Researcher: A phenylalanine in a loop marks this site on the EfeO-type cupredoxin-like domain-containing protein from Mucilaginibacter. The binder is a nanobody, numbered sequentially rather than by an antibody scheme.

Target: MYSCSKSSNQQSAGTGTGGPTGGASVSIQNFAFVPDTIRIKAGQTVTWTNKDSAPHTATSLNGVFGSNNLATNQTFQFTFNTAGTFSYHCTVHPMMATAYVIVTN

Starting binder: QVQLQESGGGLVQPGSSLRLSCAASGFTSRPYYDHWVRQAPGKGPEWVSIIDDTGKSTNYATSVKGRFSISRDNPSKTLYLQMNSLRPEDSAVYYCARTDPDSYDPSGLDGYDYRGQGTQVTVSS

Predicted complex (target, then binder):
Amino acid sequence: MYSCSKSSNQQSAGTGTGGPTGGASVSIQNFAFVPDTIRIKAGQTVTWTNKDSAPHTATSLNGVFGSNNLATNQTFQFTFNTAGTFSYHCTVHPMMATAYVIVTN
Amino acid sequence: QVQLQESGGGLVQPGSSLRLSCAASGFTSRPYYDHWVRQAPGKGPEWVSIIDDTGKSTNYATSVKGRFSISRDNPSKTLYLQMNSLRPEDSAVYYCARTDPDSYDPSGLDGYDYRGQGTQVTVSS
């Protein structure tokens, strides 16, 4: 039984979820979502931040979520309460690759 | 208005490199995003690359990523496409094009605010 230092391995293995308060962050830069796939637990919040000078959106393909145009440094947040895989894209720049939020219970 | 003129096309062998240029005249104060678009005979237009008004943000079509590099020189009002490791499927007329930073319609060559007349690139063994 690893007491204090055993939690280091479990901490590294368990970091596949976002923190208790924030969930995950996605940057929109170079006409791409970075990272393009994130994994979170149901109940967690994703924050998108536009780092490009161009405006962008984060818009789900199935209509579950969508931001307005995000100017540089503007953010959009959405809390995912249901497990599933949510594909999304930018509606301003159709050449941008599709990105994903994978939500598990 | 803006006028765009492509140059640097030609007939080359597979594996060669080629650098396309696009000279712009007209607007100097309104930010535009620049694109390369190509069209092979009998096919629809294919988006190739985008660069923002500063030259720092870029992206590429999957078919050319890692082989092509877009750049711009704002003082000379010139857009470039460095094409390396050329393949026969890269043969096309290449157009430079401009859009407003916050929207564009890539459904055809007429979906860009401005485009040039194109330069032919032919890659044949």
């Amino acid at each position: 039984m690893y007491s204090c230092s055993k939690s280091s391995n479990q901490q590294s293995a368990g970091t596949g979820t976002g923190g208790p308060t924030g969930g995950a962050s996605v940057s929109i830069q170079n006409f791409a979502f970075v990272p393009d796939t994130i994994r979170i637990k149901a109940g967690q919040t994703v924050t998108w931040t536009n780092k490009d000078s161009a405006p962008h959106t984060a818009t789900s393909l199935n209509g579950v979520f969508g931001s307005n145009n995000l100017a540089t440094n503007q953010t959009f947040q959405f809390t995912f309460n249901t497990a599933g895989t949510f594909s999304y894209h930018c509606t301003v720049h159709p050449m941008m690759a599709t990105a994903y939020v994978i939500v598990t219970n | 208005q803006v006028q765009l003129q492509e140059s640097g096309g030609g007939l080359v062998q597979p594996g060669s490199s080629l650098r396309l240029s696009c000279a712009a005249s007209g607007f100097t104060s309104r930010p535009y995003y620049d694109h390369w678009v190509r069209q092979a005979p009998g096919k629809g237009p294919e988006w190739v690359s985008i660069i923002d008004d500063t030259g720092k943000s870029t992206n590429y079509a999957t078919s050319v990523k890692g082989r092509f590099s877009i750049s711009r020189d704002n003082p000379s009002k010139t857009l470039y496409l460095q094409m390396n490791s050329l393949r026969p499927e890269d043969s096309a007329v290449y157009y430079c094009a401009r859009t407003d930073p916050d929207s564009y319609d890539p459904s055809g060559l007429d979906g860009y605010d401005y485009r040039g007349q194109g330069t032919q690139v032919t890659v044949s063994s």

Modeller: Binder residues, mostly from CDR2, surround that residue, target Phe31, while CDR3 meets target His93, Pro94 and Met95. All structures and outcomes here are computed, and none is confirmed by experiment.

Researcher: The first round changes CDR3 Pro101 to Ile and Tyr104 to Trp. The proline's backbone hydrogen-bonds to target His93, and the tyrosine lies against His93, Pro94 and Met95. Does the binder become less sticky?

Modeller: No, it is predicted to be stickier, and becomes the parent for further changes. Ile101 meets target Pro55, Trp104 covers Pro94 and Met95, and binder Asn59 gains a hydrogen bond to target Asn30's backbone. Added nonpolar contact may help, though neither substitution can be credited alone.

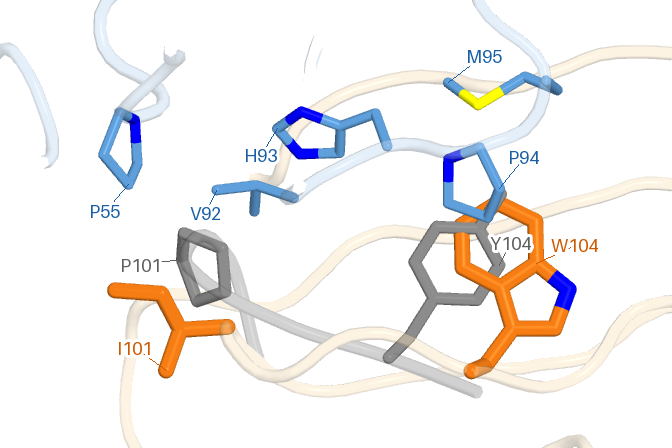
Tyr104 to Trp and Pro101 to Ile, old side chains gray and new orange, with target Pro55, His93, Pro94 and Met95 in blue. Each close-up shows one of several predicted models, with close polar atoms joined by dashes; the text follows the consensus of the predictions, so the two can differ.

Researcher: In CDR2, Ile50 and Asp52 both touch target Phe31; the first also reaches Met95, and the second hydrogen-bonds to Ser53. Would Ile50 to Trp with Asp52 to Phe tighten or loosen the grip?

Modeller: Loosen it greatly, by prediction, so the parent stays. No reliable pose emerges; perhaps two large rings cannot fit beside Phe31.

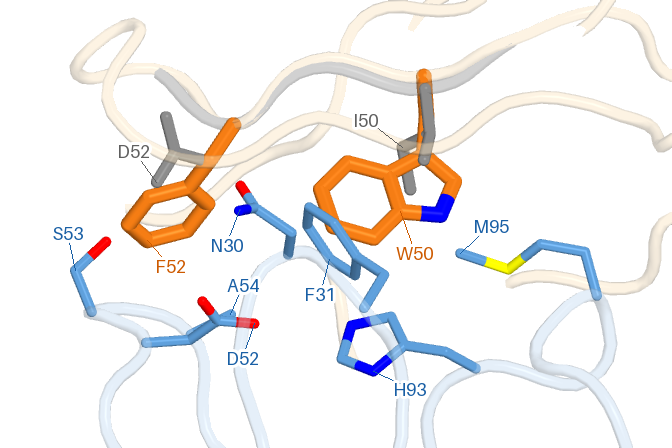
Ile50 to Trp and Asp52 to Phe, overlaid on the parent's pose near target Phe31, Ser53 and Met95.

Researcher: CDR2 Ser57 touches target Phe31 and hydrogen-bonds to target Asp52. What is the net effect of Ser57 to Lys?

Modeller: A large predicted loss in binding. The variant has no dependable placement, so I can only suspect that lysine is too long here.

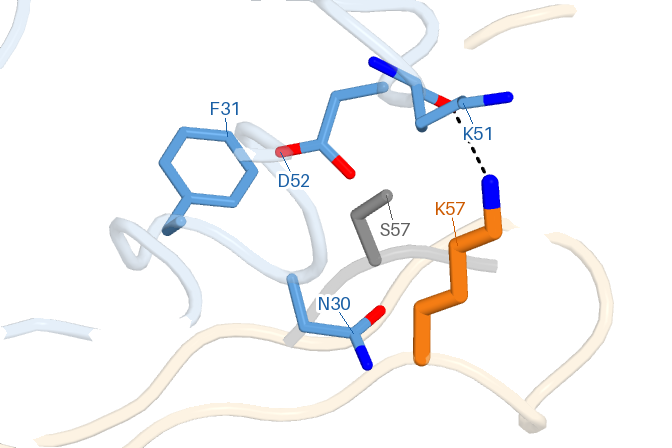
Ser57 to Lys near target Phe31 and Asp52.

Researcher: CDR1 Tyr33 rests on target Phe31 and Ala54, while CDR3 Asp102 has no steady partner. Would one anticipate weaker binding from Tyr33 to Asp with Asp102 to Asn?

Modeller: No, better binding is anticipated, and this becomes the parent. Asp33 keeps contact with Phe31 and hydrogen-bonds to target His93, whereas Asn102 only grazes target Asn69. Pairing a carboxylate with histidine plausibly helps, but the two substitutions are not separated.

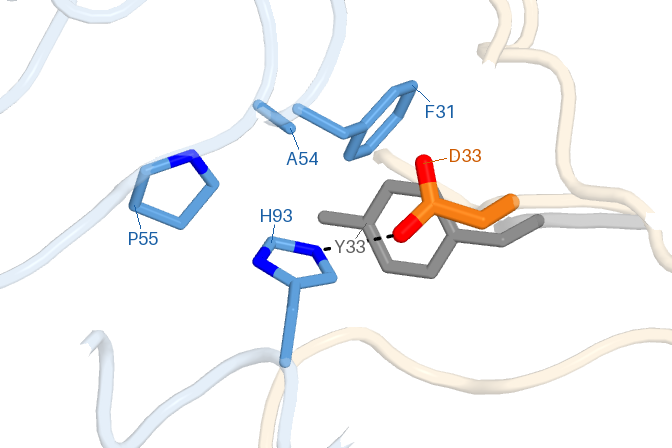
Tyr33 to Asp among target Phe31, Ala54 and His93.

Researcher: Binder Ile101 now touches target Ala54, Pro55 and Val92, and binder Trp104 touches His93, Pro94 and Met95. Does reverting Ile101 to Pro and Trp104 to Tyr make the binder less sticky?

Modeller: No, it is modelled as about equally sticky, and the parent stays. Pro101 keeps only Pro55 and Tyr104 only Pro94, but binder Asp53 gains a hydrogen bond to target Ser53, which may compensate. The first round's advantage seems to depend on the surrounding sequence.

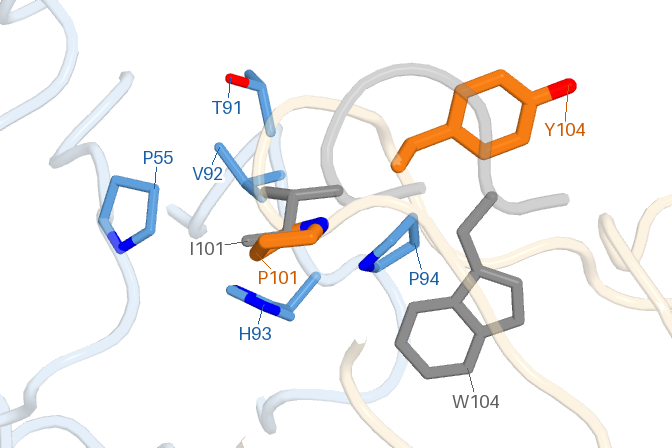
Trp104 to Tyr and Ile101 to Pro near target Pro55 and Pro94, with the parent overlaid on the new pose.

Researcher: Binder Ile50 and Ser57 both contact target Phe31, with the serine bonded to target Asp52. Would Ile50 to Arg with Ser57 to Tyr tighten or loosen the grip?

Modeller: Loosen it sharply, the prediction says. No convincing pose remains to inspect, though both replacements are bulkier and might crowd Phe31.

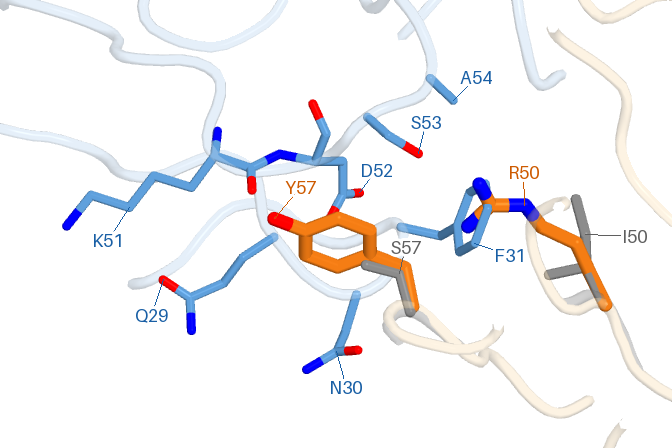
Ser57 to Tyr and Ile50 to Arg, overlaid on the parent's pose near target Phe31 and Asp52.

Researcher: With that serine still against target Phe31 and Asp52, what is the net effect of Ser57 to Lys on the present parent?

Modeller: A net loss in computed binding. Lys57 touches target Asn30, Phe31 and Asp52, even forming a salt bridge with the aspartate. That may not repay the cost of confining a long, charged side chain and stripping away its water.

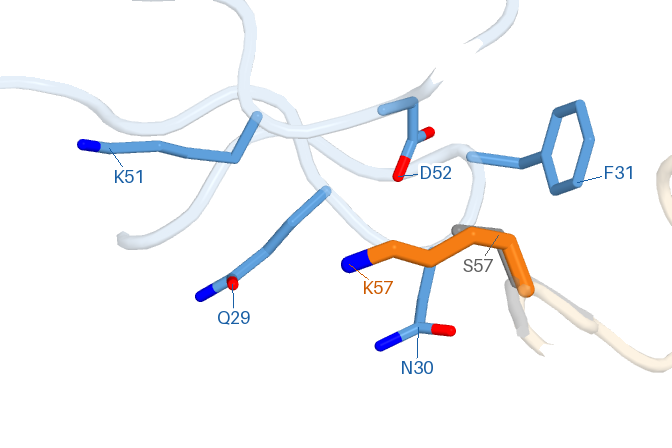
Ser57 to Lys beside target Asn30, Phe31 and Asp52.

Researcher: CDR2 Lys56 only brushes target Asn30. Would one anticipate weaker binding from Lys56 to Gly?

Modeller: No, comparable binding is anticipated, and the parent keeps its lysine. Glycine brushes Asn30 too, suggesting that this side chain contributes little.

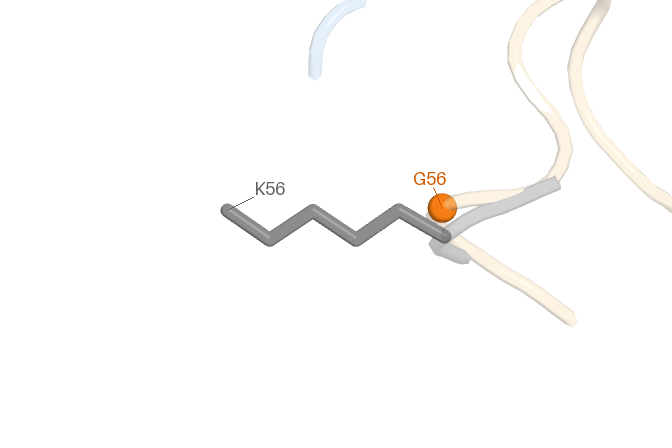
Lys56 to Gly, with no target residue near enough to draw.

Researcher: CDR2 Asn59 hydrogen-bonds to the backbone of target Asn30 and Phe31 and leans on Phe31; CDR3 Pro106 touches target Pro94. With Asn59 to Asp and Pro106 to Leu, is the binder less sticky?

Modeller: Yes, less sticky in the prediction. Leu106 reaches both Pro94 and Met95, but Asp59 touches Phe31 without either hydrogen bond, and binder Asp52 loses Phe31. Aspartate lacks asparagine's amide donor, a plausible cause, although leucine may share the blame.

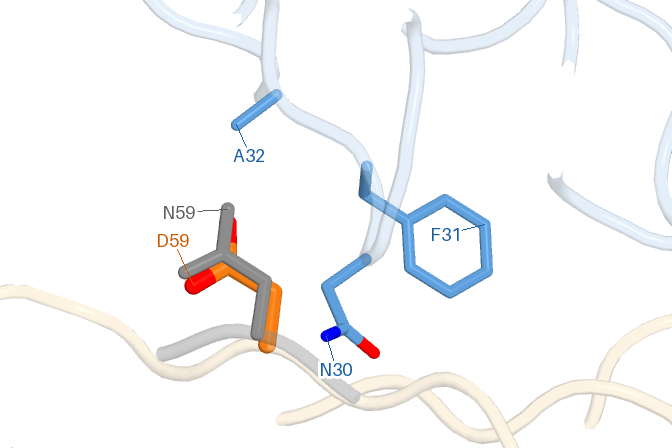
Asn59 to Asp beside target Asn30, Phe31 and Ala32.

Researcher: Binder Ile50 sits against target Phe31. Would Ile50 to Leu tighten or loosen the grip?

Modeller: The modelled grip loosens greatly. Leu50 touches Phe31 and Met95, while binder Asn59 loses its bond to target Asn30. Different branching may disturb the neighbouring fit, but the contacts hardly explain so large a loss.

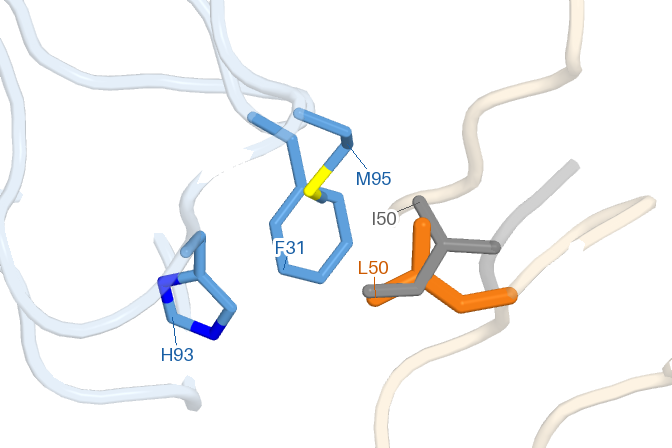
Ile50 to Leu near target Phe31, His93 and Met95.

Researcher: Binder Trp104 spans target His93, Pro94 and Met95. What is the net effect of Trp104 to Phe?

Modeller: A large predicted gain, making this the parent. Phe104 keeps His93 and Pro94, and binder Ser103 gains a hydrogen bond to target Thr91's backbone. The smaller ring may let CDR3 settle where that bond can form.

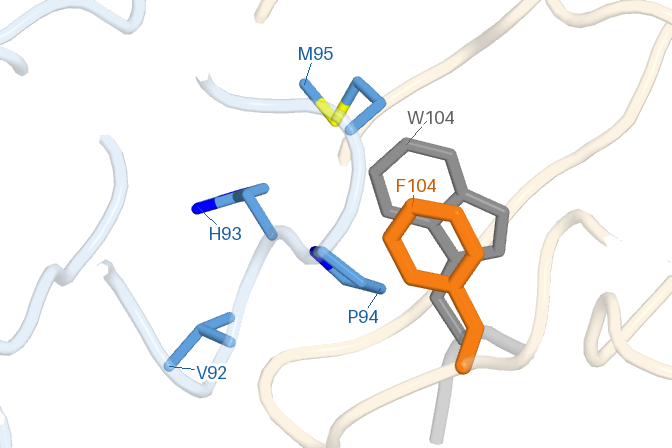
Trp104 to Phe beside target His93, Pro94 and Met95.

Researcher: CDR2 Thr54 skims target Ser53, and binder Phe104 rests on His93 and Pro94. Would one anticipate weaker binding from Thr54 to Ser with Phe104 to Tyr?

Modeller: Yes, weaker binding is anticipated. Ser54 still skims Ser53, but Tyr104 holds only Pro94, and Ser103 loses its bond to Thr91. I suspect the tyrosine, though this round cannot isolate it.

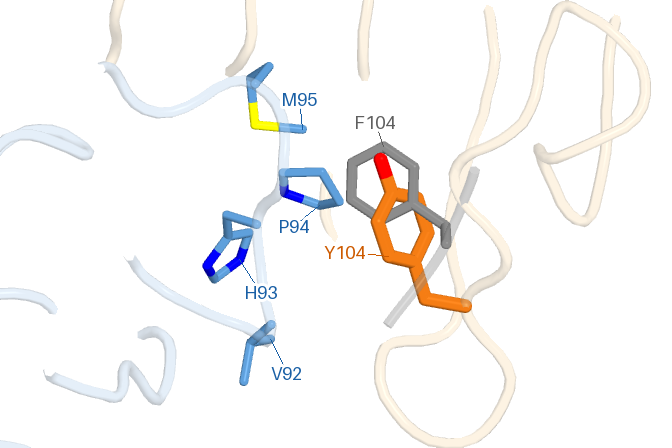
Phe104 to Tyr near target His93 and Pro94.

Researcher: Binder Ser103 bonds to target Thr91, next to Phe104 on His93 and Pro94. Do Ser103 to Thr and Phe104 to Gly make the binder less sticky?

Modeller: Yes, it is predicted to be less sticky. Neither new residue holds a steady contact. Losing the ring probably removes packing and frees the loop, though threonine's share is unknown.

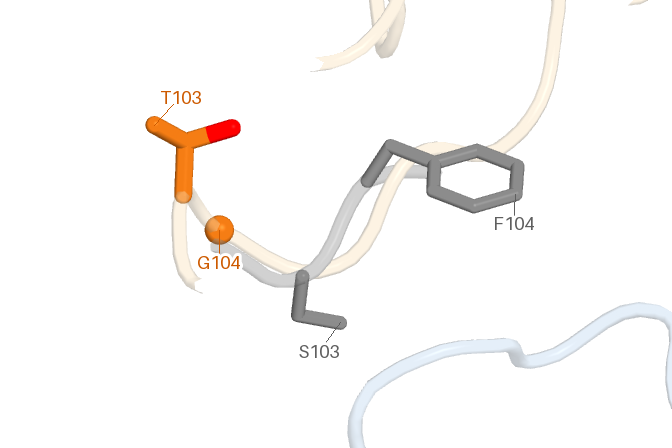
Phe104 to Gly and Ser103 to Thr, with the parent overlaid on the new pose and no target residue near enough to draw.

Researcher: Binder Asp33 touches target Phe31 and bonds to His93, while Ser103 bonds to Thr91. Would Asp33 to Tyr with Ser103 to Tyr tighten or loosen the grip?

Modeller: Loosen it severely, as computed. Tyr33 touches target Phe31 and Ala54 without the His93 bond, and Tyr103 finds no stable partner. Binder Asn59 also stops packing against Phe31, and Phe104 against His93. Trading two small hydrogen-bonding residues for rings may unsettle both patches.

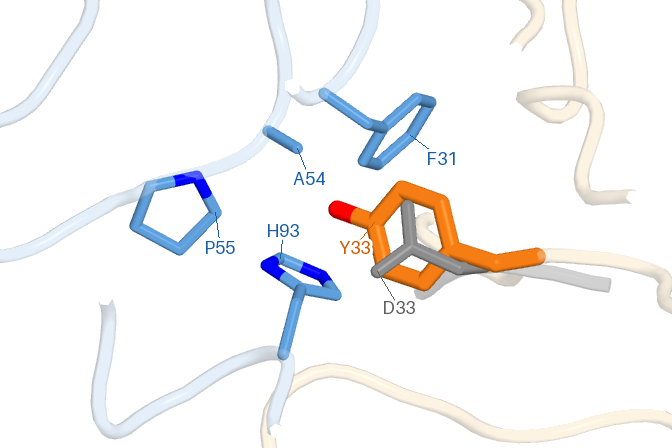
Asp33 to Tyr among target Phe31, Ala54 and His93.

Researcher: What is the net effect of Phe104 to Tyr alone, where the binder's ring meets target His93 and Pro94?

Modeller: A net loss in predicted binding. Tyr104 touches His93, Pro94 and Met95, and binder Ile101 gains target Val92, yet Ser103 again loses Thr91. The added hydroxyl may shift the loop, costing a bond worth more than the extra contacts.

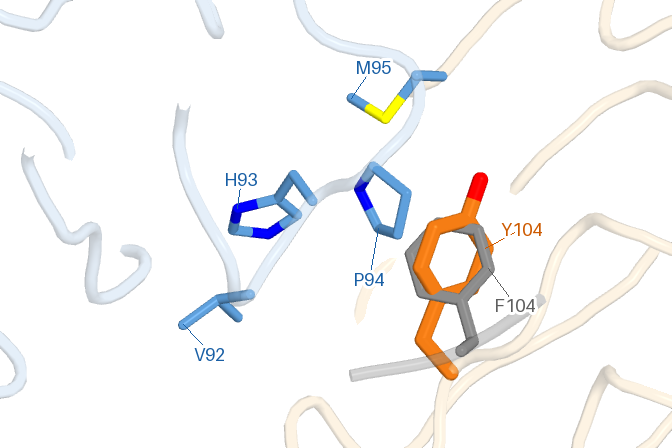
Phe104 to Tyr beside target Val92, His93, Pro94 and Met95.

Researcher: Binder Ser57 touches target Phe31 and bonds to target Asp52, and Ser103 bonds to Thr91. Would one anticipate weaker binding from Ser57 to Lys with Ser103 to Ala?

Modeller: Yes, far weaker binding is anticipated. Lys57 again meets target Asn30 and Phe31 and forms a salt bridge with target Asp52, while Ala103 merely grazes Thr91 and Val92. Losing the hydroxyl at 103 probably compounds the lysine's cost.

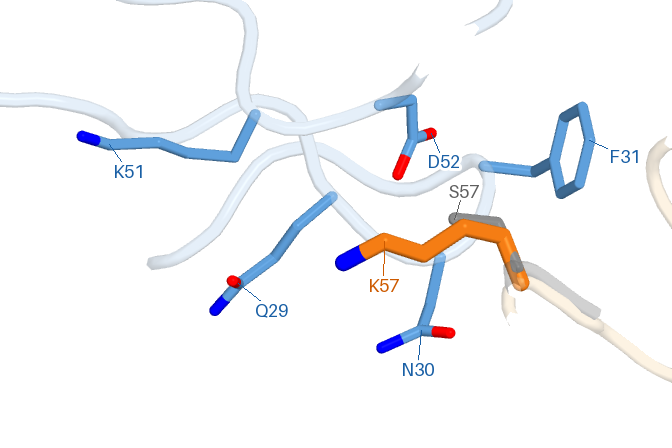
Ser57 to Lys near target Asn30, Phe31 and Asp52.

Researcher: Which design comes out best overall?

Modeller: The one carrying Tyr33 to Asp, Pro101 to Ile, Asp102 to Asn and Tyr104 to Phe. It is predicted to bind far better than the start, with a confidently modelled interface.

Its sequence: QVQLQESGGGLVQPGSSLRLSCAASGFTSRPYDDHWVRQAPGKGPEWVSIIDDTGKSTNYATSVKGRFSISRDNPSKTLYLQMNSLRPEDSAVYYCARTDINSFDPSGLDGYDYRGQGTQVTVSS

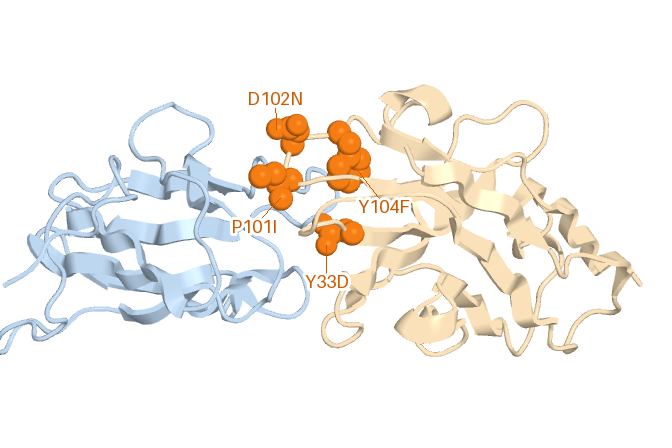
The final complex, target pale blue and binder pale orange, with side chains that differ from the start as orange spheres.

Researcher: What does this target want from a binder?

Modeller: Around target Phe31, the predictions favor a close fit: beta-branched Ile50 against the ring, small Ser57 bonding to target Asp52, and the amide of Asn59 on the target backbone. Binder Asp33 and Asp52 add hydrogen bonds to target His93 and Ser53, although positions 33, 52 and 59 change only alongside others.

Along the loop from target Thr91 to Met95, they favor a plain phenyl ring at binder position 104, with the small hydroxyl of Ser103 reaching Thr91's backbone. Position 101 seems more permissive, and position 56 tolerates glycine.

They disfavor bulk crowded around Phe31, even the modest change to leucine at 50, lysine at 57, and tyrosine or tryptophan in place of Phe104. An extra contact or salt bridge does not by itself improve predicted binding, especially when an existing hydrogen bond is lost.